The target was a DUF3630 domain-containing protein from Colwelliaceae, possibly a single domain of it.

Target sequence: MTNVSKCQLTDDALVLINFNFNWHQDDIRDLATNVFSLLPEHRIIEHIVGADREYYRFKFLSEYLILHFESYSNSCWLEAEDQLENPALAIIATQLNNAIN

Starting nanobody sequence: QVQLQESGGGLVQAGGSLRLSCAASGRTFSRYDMGWFRQAPGKEREFVATVYSPFGTLVYADFVKGRFTLSRDNAKNMVYLQMNSLKPEDTAVYYCGAARLRNSADYVGGYDYWGQGTQVTVSS

The two are predicted to dock like this:
Amino acid sequence: MTNVSKCQLTDDALVLINFNFNWHQDDIRDLATNVFSLLPEHRIIEHIVGADREYYRFKFLSEYLILHFESYSNSCWLEAEDQLENPALAIIATQLNNAIN
Amino acid sequence: QVQLQESGGGLVQAGGSLRLSCAASGRTFSRYDMGWFRQAPGKEREFVATVYSPFGTLVYADFVKGRFTLSRDNAKNMVYLQMNSLKPEDTAVYYCGAARLRNSADYVGGYDYWGQGTQVTVSS
Repeated sequence: MTNVSKCQLTDDALVLINFNFNWHQDDIRDLATNVFSLLPEHRIIEHIVGADREYYRFKFLSEYLILHFESYSNSCWLEAEDQLENPALAIIATQLNNAIN
Repeated sequence: QVQLQESGGGLVQAGGSLRLSCAASGRTFSRYDMGWFRQAPGKEREFVATVYSPFGTLVYADFVKGRFTLSRDNAKNMVYLQMNSLKPEDTAVYYCGAARLRNSADYVGGYDYWGQGTQVTVSS
């Protein structure tokens, strides 16, 4: 069971993630835990809380990625750290979508 | 690598308007957070506004109070600052900055690339 309600890989090489409720800053840790539970053998490298945004930098499928949260816009997305297009993104999108329903 | 060029500055009477533009070069413009800062003589560079990538979330300094509007056009690699109801204290050189922000938008040290600046002078 997951909080993820929709997941989309965009033409700009972003994985957009929607959750099934209107979340706030206090929810981010739990939401991130839920997303990461769907990505076997990930390794979280750092978690940074900024004034406007919060992100997790992590390793998955030998790739470095960043999971972003922006509470003011209720937005969550994933991108590759160093390259625009990364095959891990499509795999992540598929794994998250498979957990919906 | 991003190169930035500001334009649109000039002399304007108090209460007037100016539109600043920042032209960016580089393949990955859409991935950068884009900000405007300003610097009056003898003062430190001061945060004005930032538009975050990718959703376009806007953050403004408190002194803006709805007078300035920031927008971006990723297709044209442009950022615009519409400045209305200008005051003499808005007189400064305005700088466009680009970053993949790890800190607050208002931290000048978080920006990796800067333009040369454009002068805005507001006369009373």

All structures and binding outcomes described here came from prediction, and none was measured.

The first variant changed tyrosine 52 to aspartate, proline 54 to arginine and phenylalanine 55 to glycine in the binder's CDR2 (numbering is sequential along each chain), and predicted binding worsened. Neither it nor the starting design could be placed reliably on the target, so no contact explained the decline. The starting design remained the reference, the best design so far and the basis for each new variant.

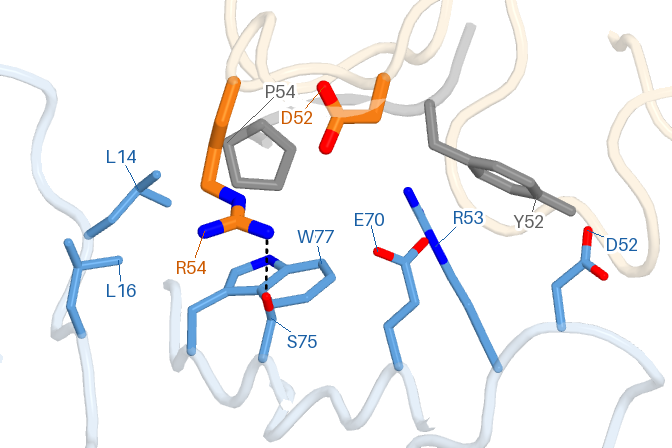
Proline 54 to arginine and tyrosine 52 to aspartate near target Asp52, Arg53 and Trp77, with old side chains gray, new ones orange and target residues blue. Dashes in these pictures mark polar contacts in a single prediction; only those that persist from model to model count as bonds in the text.

Replacing aspartate 33 with glutamine in CDR1 and tyrosine 52 with histidine gave no predicted change from the reference. The binding position stayed uncertain, and neither replacement was kept.

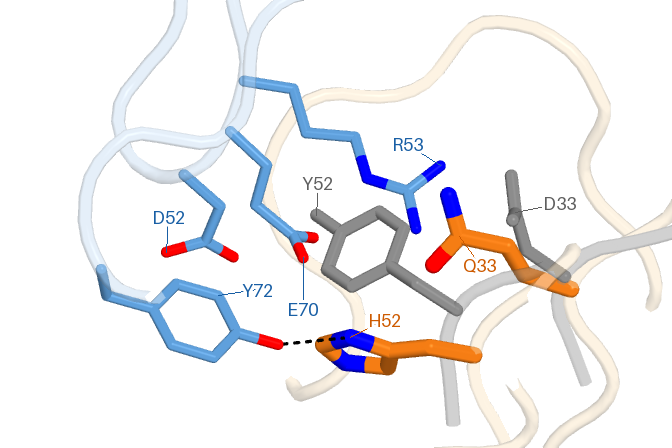
Tyrosine 52 to histidine and aspartate 33 to glutamine, with target Asp52, Arg53, Glu70 and Tyr72.

Relative to the reference, arginine 100 to leucine in CDR3 made an equivalent binder in the model. Exchanging a positive charge for a hydrophobic group produced no settled interface, and the arginine stayed.

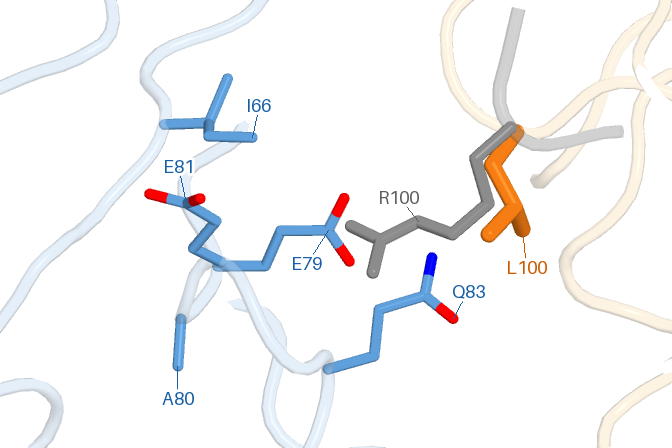
Arginine 100 to leucine, with target Ile66, Glu79 and Glu81.

The aspartate 33 to tyrosine variant was predicted to be a weaker binder. A bulky ring took the place of a small acid, but without a dependable complex the loss could not be traced to any contact.

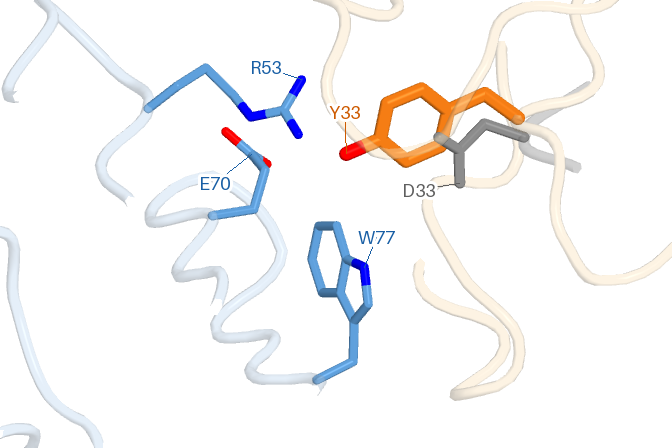
Aspartate 33 to tyrosine, with the old binder laid onto the new pose beside target Arg53, Glu70 and Trp77.

Changing phenylalanine 55 to valine probably gave as good a binder as the reference, according to the model. The smaller side chain left the docking unresolved and was not adopted.

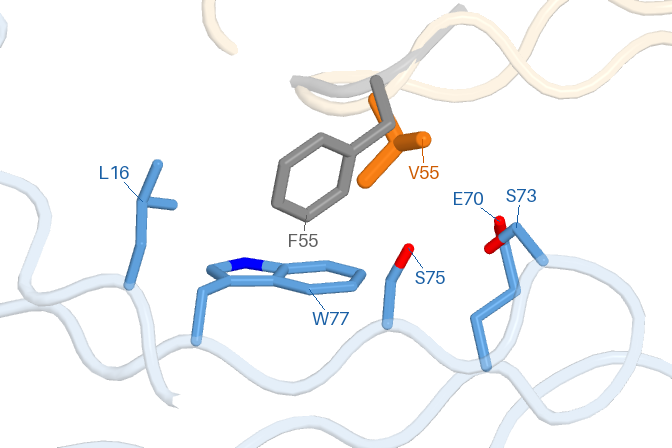
Phenylalanine 55 to valine, with target Leu16, Ser75 and Trp77.

With tyrosine 52 to histidine, phenylalanine 55 to valine and, in CDR3, serine 104 to threonine, predicted binding held steady. There were again no reliable contacts to interpret, and the starting design was retained.

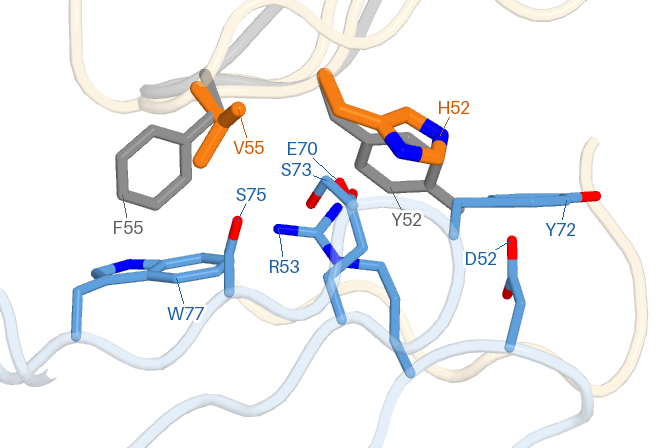
Tyrosine 52 to histidine and phenylalanine 55 to valine, with target Asp52, Arg53, Tyr72 and Trp77.

The next replacement was leucine 101 to tyrosine in CDR3, and predicted binding improved. The nanobody now took up a defined position, with its Tyr101 resting against the target's strand residues Tyr55, Ile66 and His68 and hydrogen bonding to the backbone of Glu81. A broad, flat ring probably suited this partly aromatic patch better than branched leucine. This variant became the reference.

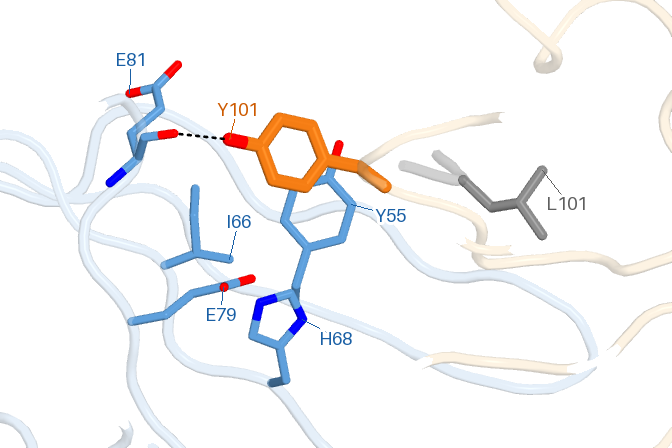
Leucine 101 to tyrosine, with target Tyr55, Ile66, His68 and Glu81.

Aspartate 33 to tryptophan brought a large predicted regression. In the reference, binder Asp33 formed a salt bridge with target Arg53, whereas the variant could no longer be docked with confidence. Loss of the charge and the added bulk may both have contributed.

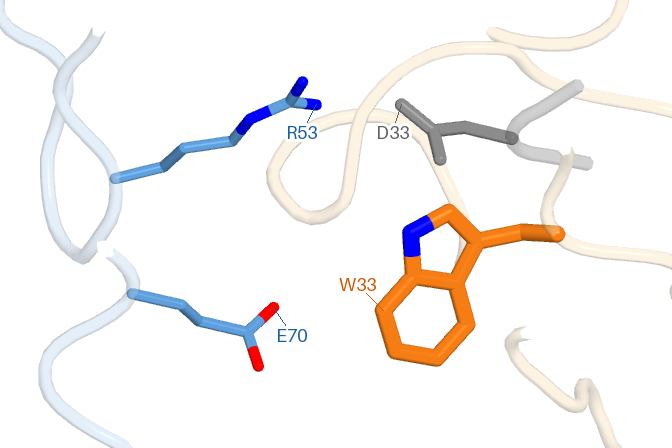
Aspartate 33 to tryptophan, with target Arg53 and Glu70.

Aspartate 33 to threonine made the nanobody a poorer predicted binder than the reference. The bridge to target Arg53 and the defined binding position were again lost. Since threonine is small, the charge itself appeared to matter in this background, and Asp33 was kept.

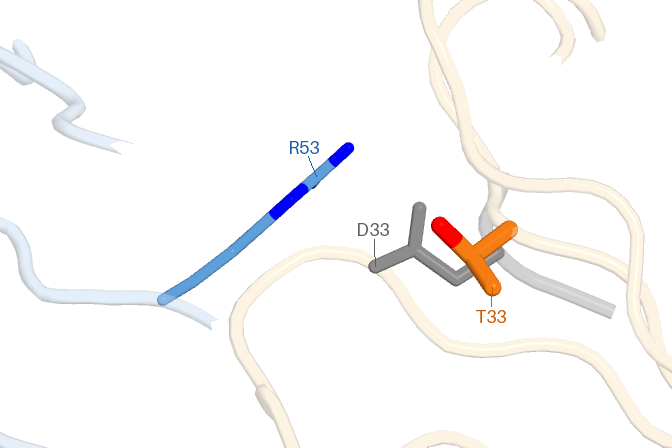
Aspartate 33 to threonine, with target Arg53.

The threonine 28 to asparagine variant, altered in CDR1, was modelled as an equally effective binder. Thr28 had made no lasting contact, while Asn28 reached target Leu84, and binder Arg31 gained contact with target Leu14. These additions apparently counted for little, and the reference stood.

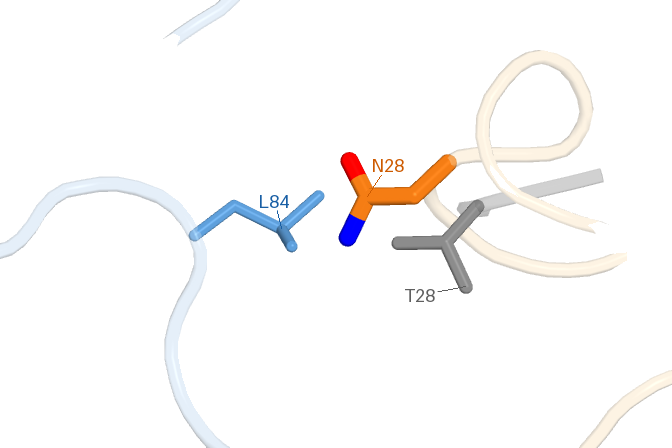
Threonine 28 to asparagine, with target Leu84.

Combining tyrosine 101 to phenylalanine with asparagine 103 to histidine in CDR3 gave a binder predicted to match the reference. Phe101 still lay against target Tyr55 and Ile66, but lost the His68 contact and touched Glu81 without hydrogen bonding to it. His103 traded Asn103's side-chain contact with target Arg53 for Ile48 and Val49, while preserving the backbone hydrogen bonds to the Ala51–Arg53 loop. The ring at 101 thus seemed more important than its hydroxyl, although His103 or new contacts from binder Arg31 and Tyr52 could have masked a loss. Neither replacement was kept.

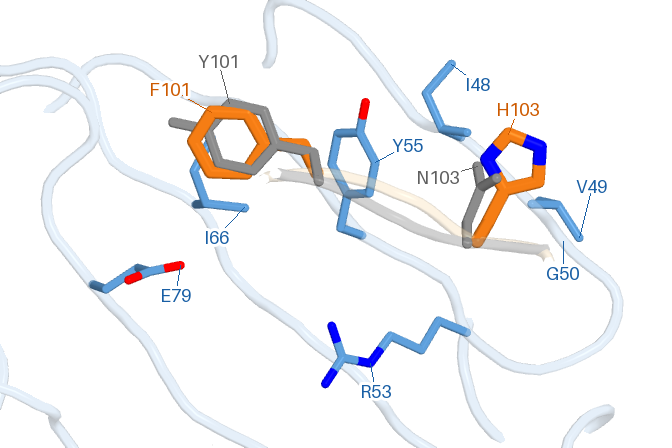
Asparagine 103 to histidine and tyrosine 101 to phenylalanine, with target Ile48, Val49, Tyr55 and Ile66.

With threonine 28 to asparagine, tyrosine 52 to arginine and asparagine 103 to leucine, predicted binding improved. Binder Arg52 turned the tyrosine's hydrogen bond with target Asp52 into a salt bridge, despite lying near the like-charged Arg53. Leu103 brought a hydrophobic side chain against target Ile48 and Tyr55 and kept backbone bonds to Asp52 and Arg53. Asn28 again met target Leu84, and binder Arg31 gained contacts with Ala13 and Leu14.

The gain came even though binder Asp33 lost its salt bridge and Thr57 lost its contacts with target Glu70 and Tyr72. Asn28 had been neutral alone, which pointed to Arg52, Leu103 or the combination. All three replacements entered the reference.

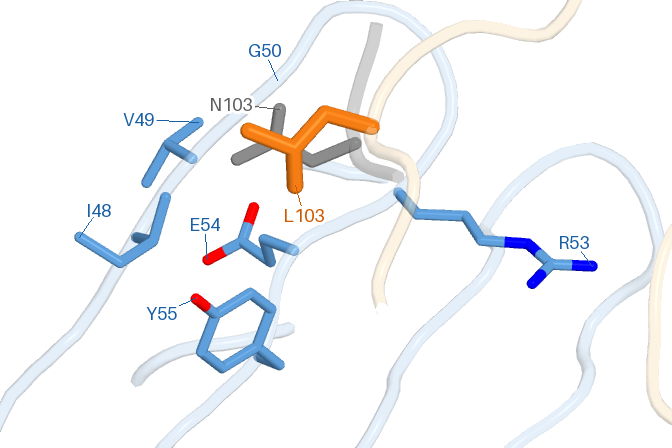
Asparagine 103 to leucine, with target Ile48, Gly50, Arg53 and Tyr55.

Arginine 31 to glutamate in CDR1 was then paired with tyrosine 101 to histidine, and predicted binding fell sharply. No credible complex remained. Binder Arg31 had formed a salt bridge with target Glu79, hydrogen bonded to the backbone of Asp12 and Ala13, and lain against Leu14 and Leu84. Glutamate would be expected to repel this acidic site, and histidine offered a smaller, more polar ring to the patch around target Tyr55. The two effects could not be separated.

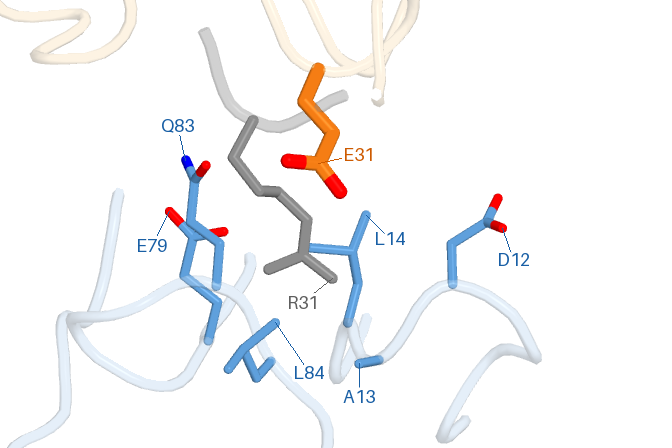
Arginine 31 to glutamate, with target Asp12, Ala13, Leu14 and Glu79.

Arginine 31 to tryptophan alone was a predicted regression from the reference. Trp31 settled against the target's Asp82–Leu84 loop segment, giving up the salt bridge and backbone hydrogen bonds, and binder Asn28 lost contact with Leu84. Aromatic packing apparently could not substitute for arginine's charge and hydrogen-bond donors, so Arg31 stayed.

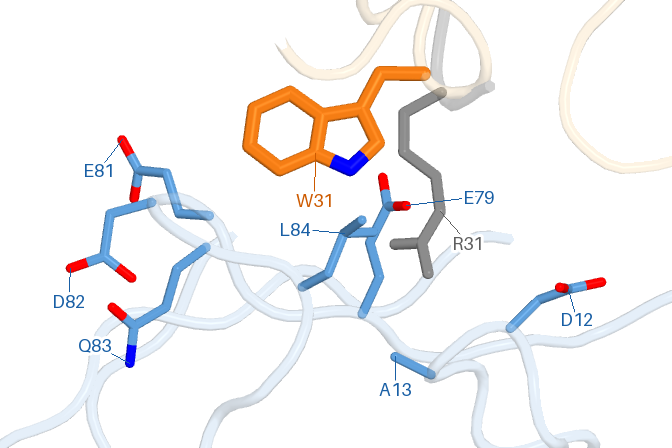
Arginine 31 to tryptophan, with target Glu79, Asp82, Gln83 and Leu84.

Relative to the reference, serine 53 to alanine in CDR2 together with serine 104 to histidine made a far better predicted binder. Binder position 53 kept its backbone hydrogen bond to target Arg53, which needed no serine hydroxyl. Ser104 had only grazed target Asp52, whereas His104 hydrogen bonded to it through the backbone and leaned on Ala51. Binder Leu103 exchanged its backbone bond with target Arg53 for a packing contact, and Ala105 lost its bond to Asp52. A closer fit around this target loop may have helped, but the contacts did not fully explain so large a gain, and neither replacement was tested alone. Both were carried forward.

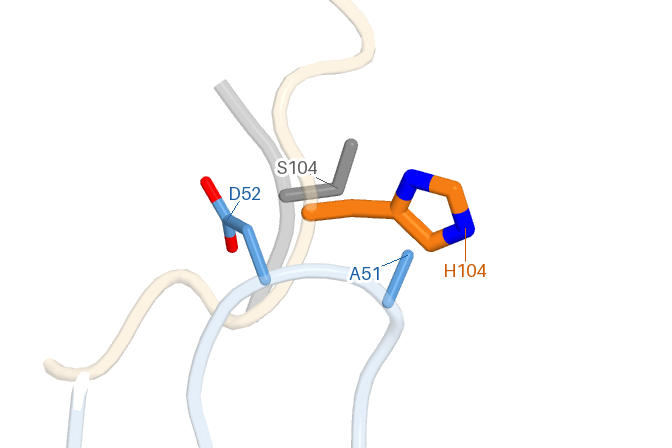
Serine 104 to histidine, with target Ala51 and Asp52.

The variant carrying arginine 31 to threonine, phenylalanine 55 to valine and tyrosine 101 to aspartate was predicted to be a much weaker binder. Thr31 and Asp101 kept none of their predecessors' contacts, and binder Val55 met only target Ser75, where the phenylalanine had covered Leu16 and Trp77. The nanobody shifted, losing its Asn28 contacts and the salt bridge from its Arg100 to target Glu79. Renewed contacts from binder Thr57 and Ala105 did not compensate. Shortening several interface side chains at once probably caused the decline, though the share of each was unknown, and the variant was discarded.

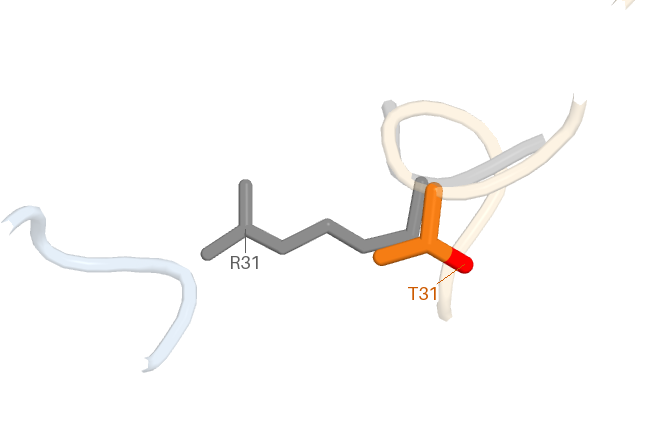
Arginine 31 to threonine, with the old binder laid onto the new pose and no target residue close enough to be drawn.

Changing arginine 102 to glycine and leucine 103 to methionine in CDR3 probably gave a stronger binder than the reference, by the model's estimate. Position 102 only brushed target Arg53 before and after. Met103 retained leucine's contacts, extended them to target Ile48, Val49 and Glu54, and added a backbone hydrogen bond to Ala51. Binder Ala105 regained its bond to target Asp52, while Arg100 lost one to Ala80. Flexible methionine may have followed the surface more closely, and glycine may have relaxed CDR3 or removed repulsion from target Arg53. Both were kept, without either being isolated.

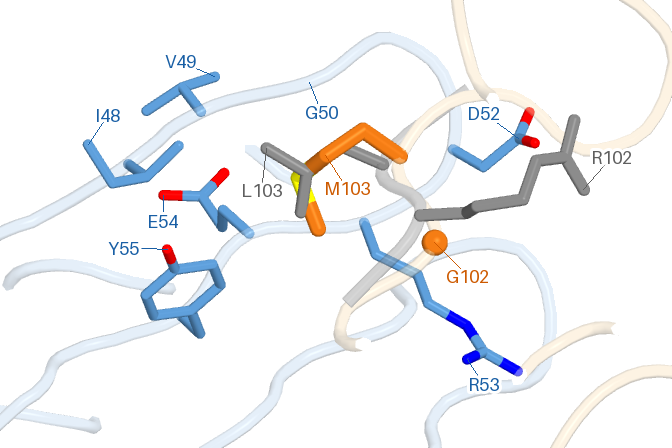
Leucine 103 to methionine and arginine 102 to glycine, with target Ile48, Val49, Arg53, Glu54 and Tyr55.

This variant was the best overall, with a confidently modelled interface and far better predicted binding than the starting design. It carried the new residues Asn28, Arg52, Ala53, Tyr101, Gly102, Met103 and His104.

Final nanobody sequence: QVQLQESGGGLVQAGGSLRLSCAASGRNFSRYDMGWFRQAPGKEREFVATVRAPFGTLVYADFVKGRFTLSRDNAKNMVYLQMNSLKPEDTAVYYCGAARYGMHADYVGGYDYWGQGTQVTVSS

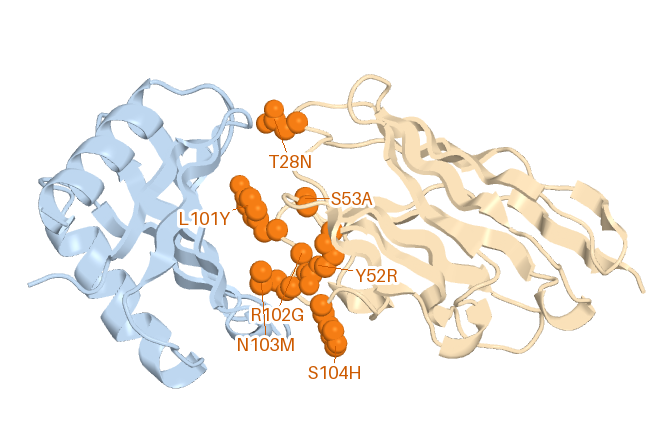
The final complex, with the target pale blue, the binder pale orange and side chains that differ from the start as orange spheres.

The predictions favored a large aromatic ring at binder position 101, against target Tyr55, Ile66 and His68, and arginine at 31, engaging target Glu79 and the backbone of Asp12 and Ala13. Single replacements supported both preferences. Evidence from combined replacements favored a long, flexible hydrophobic residue at 103 between target Ile48 and Tyr55, with CDR3 backbone bonds to Ala51 and Asp52. It also favored histidine at 104, small residues at 53 and 102, and arginine at 52, which finally bridged to target Asp52 and Glu70. The interface was completed by binder Pro54 and Phe55 over target Leu14, Leu16 and Trp77, Arg100 beside Glu79, and Asn28 at Asp82 and Leu84.

The predictions disfavored giving up arginine at 31, placing aromatic residues at 33 and, while Asp33 bridged to target Arg53, removing its charge. Histidine or aspartate at 101 also appeared best avoided, although both were tested only alongside the loss of Arg31.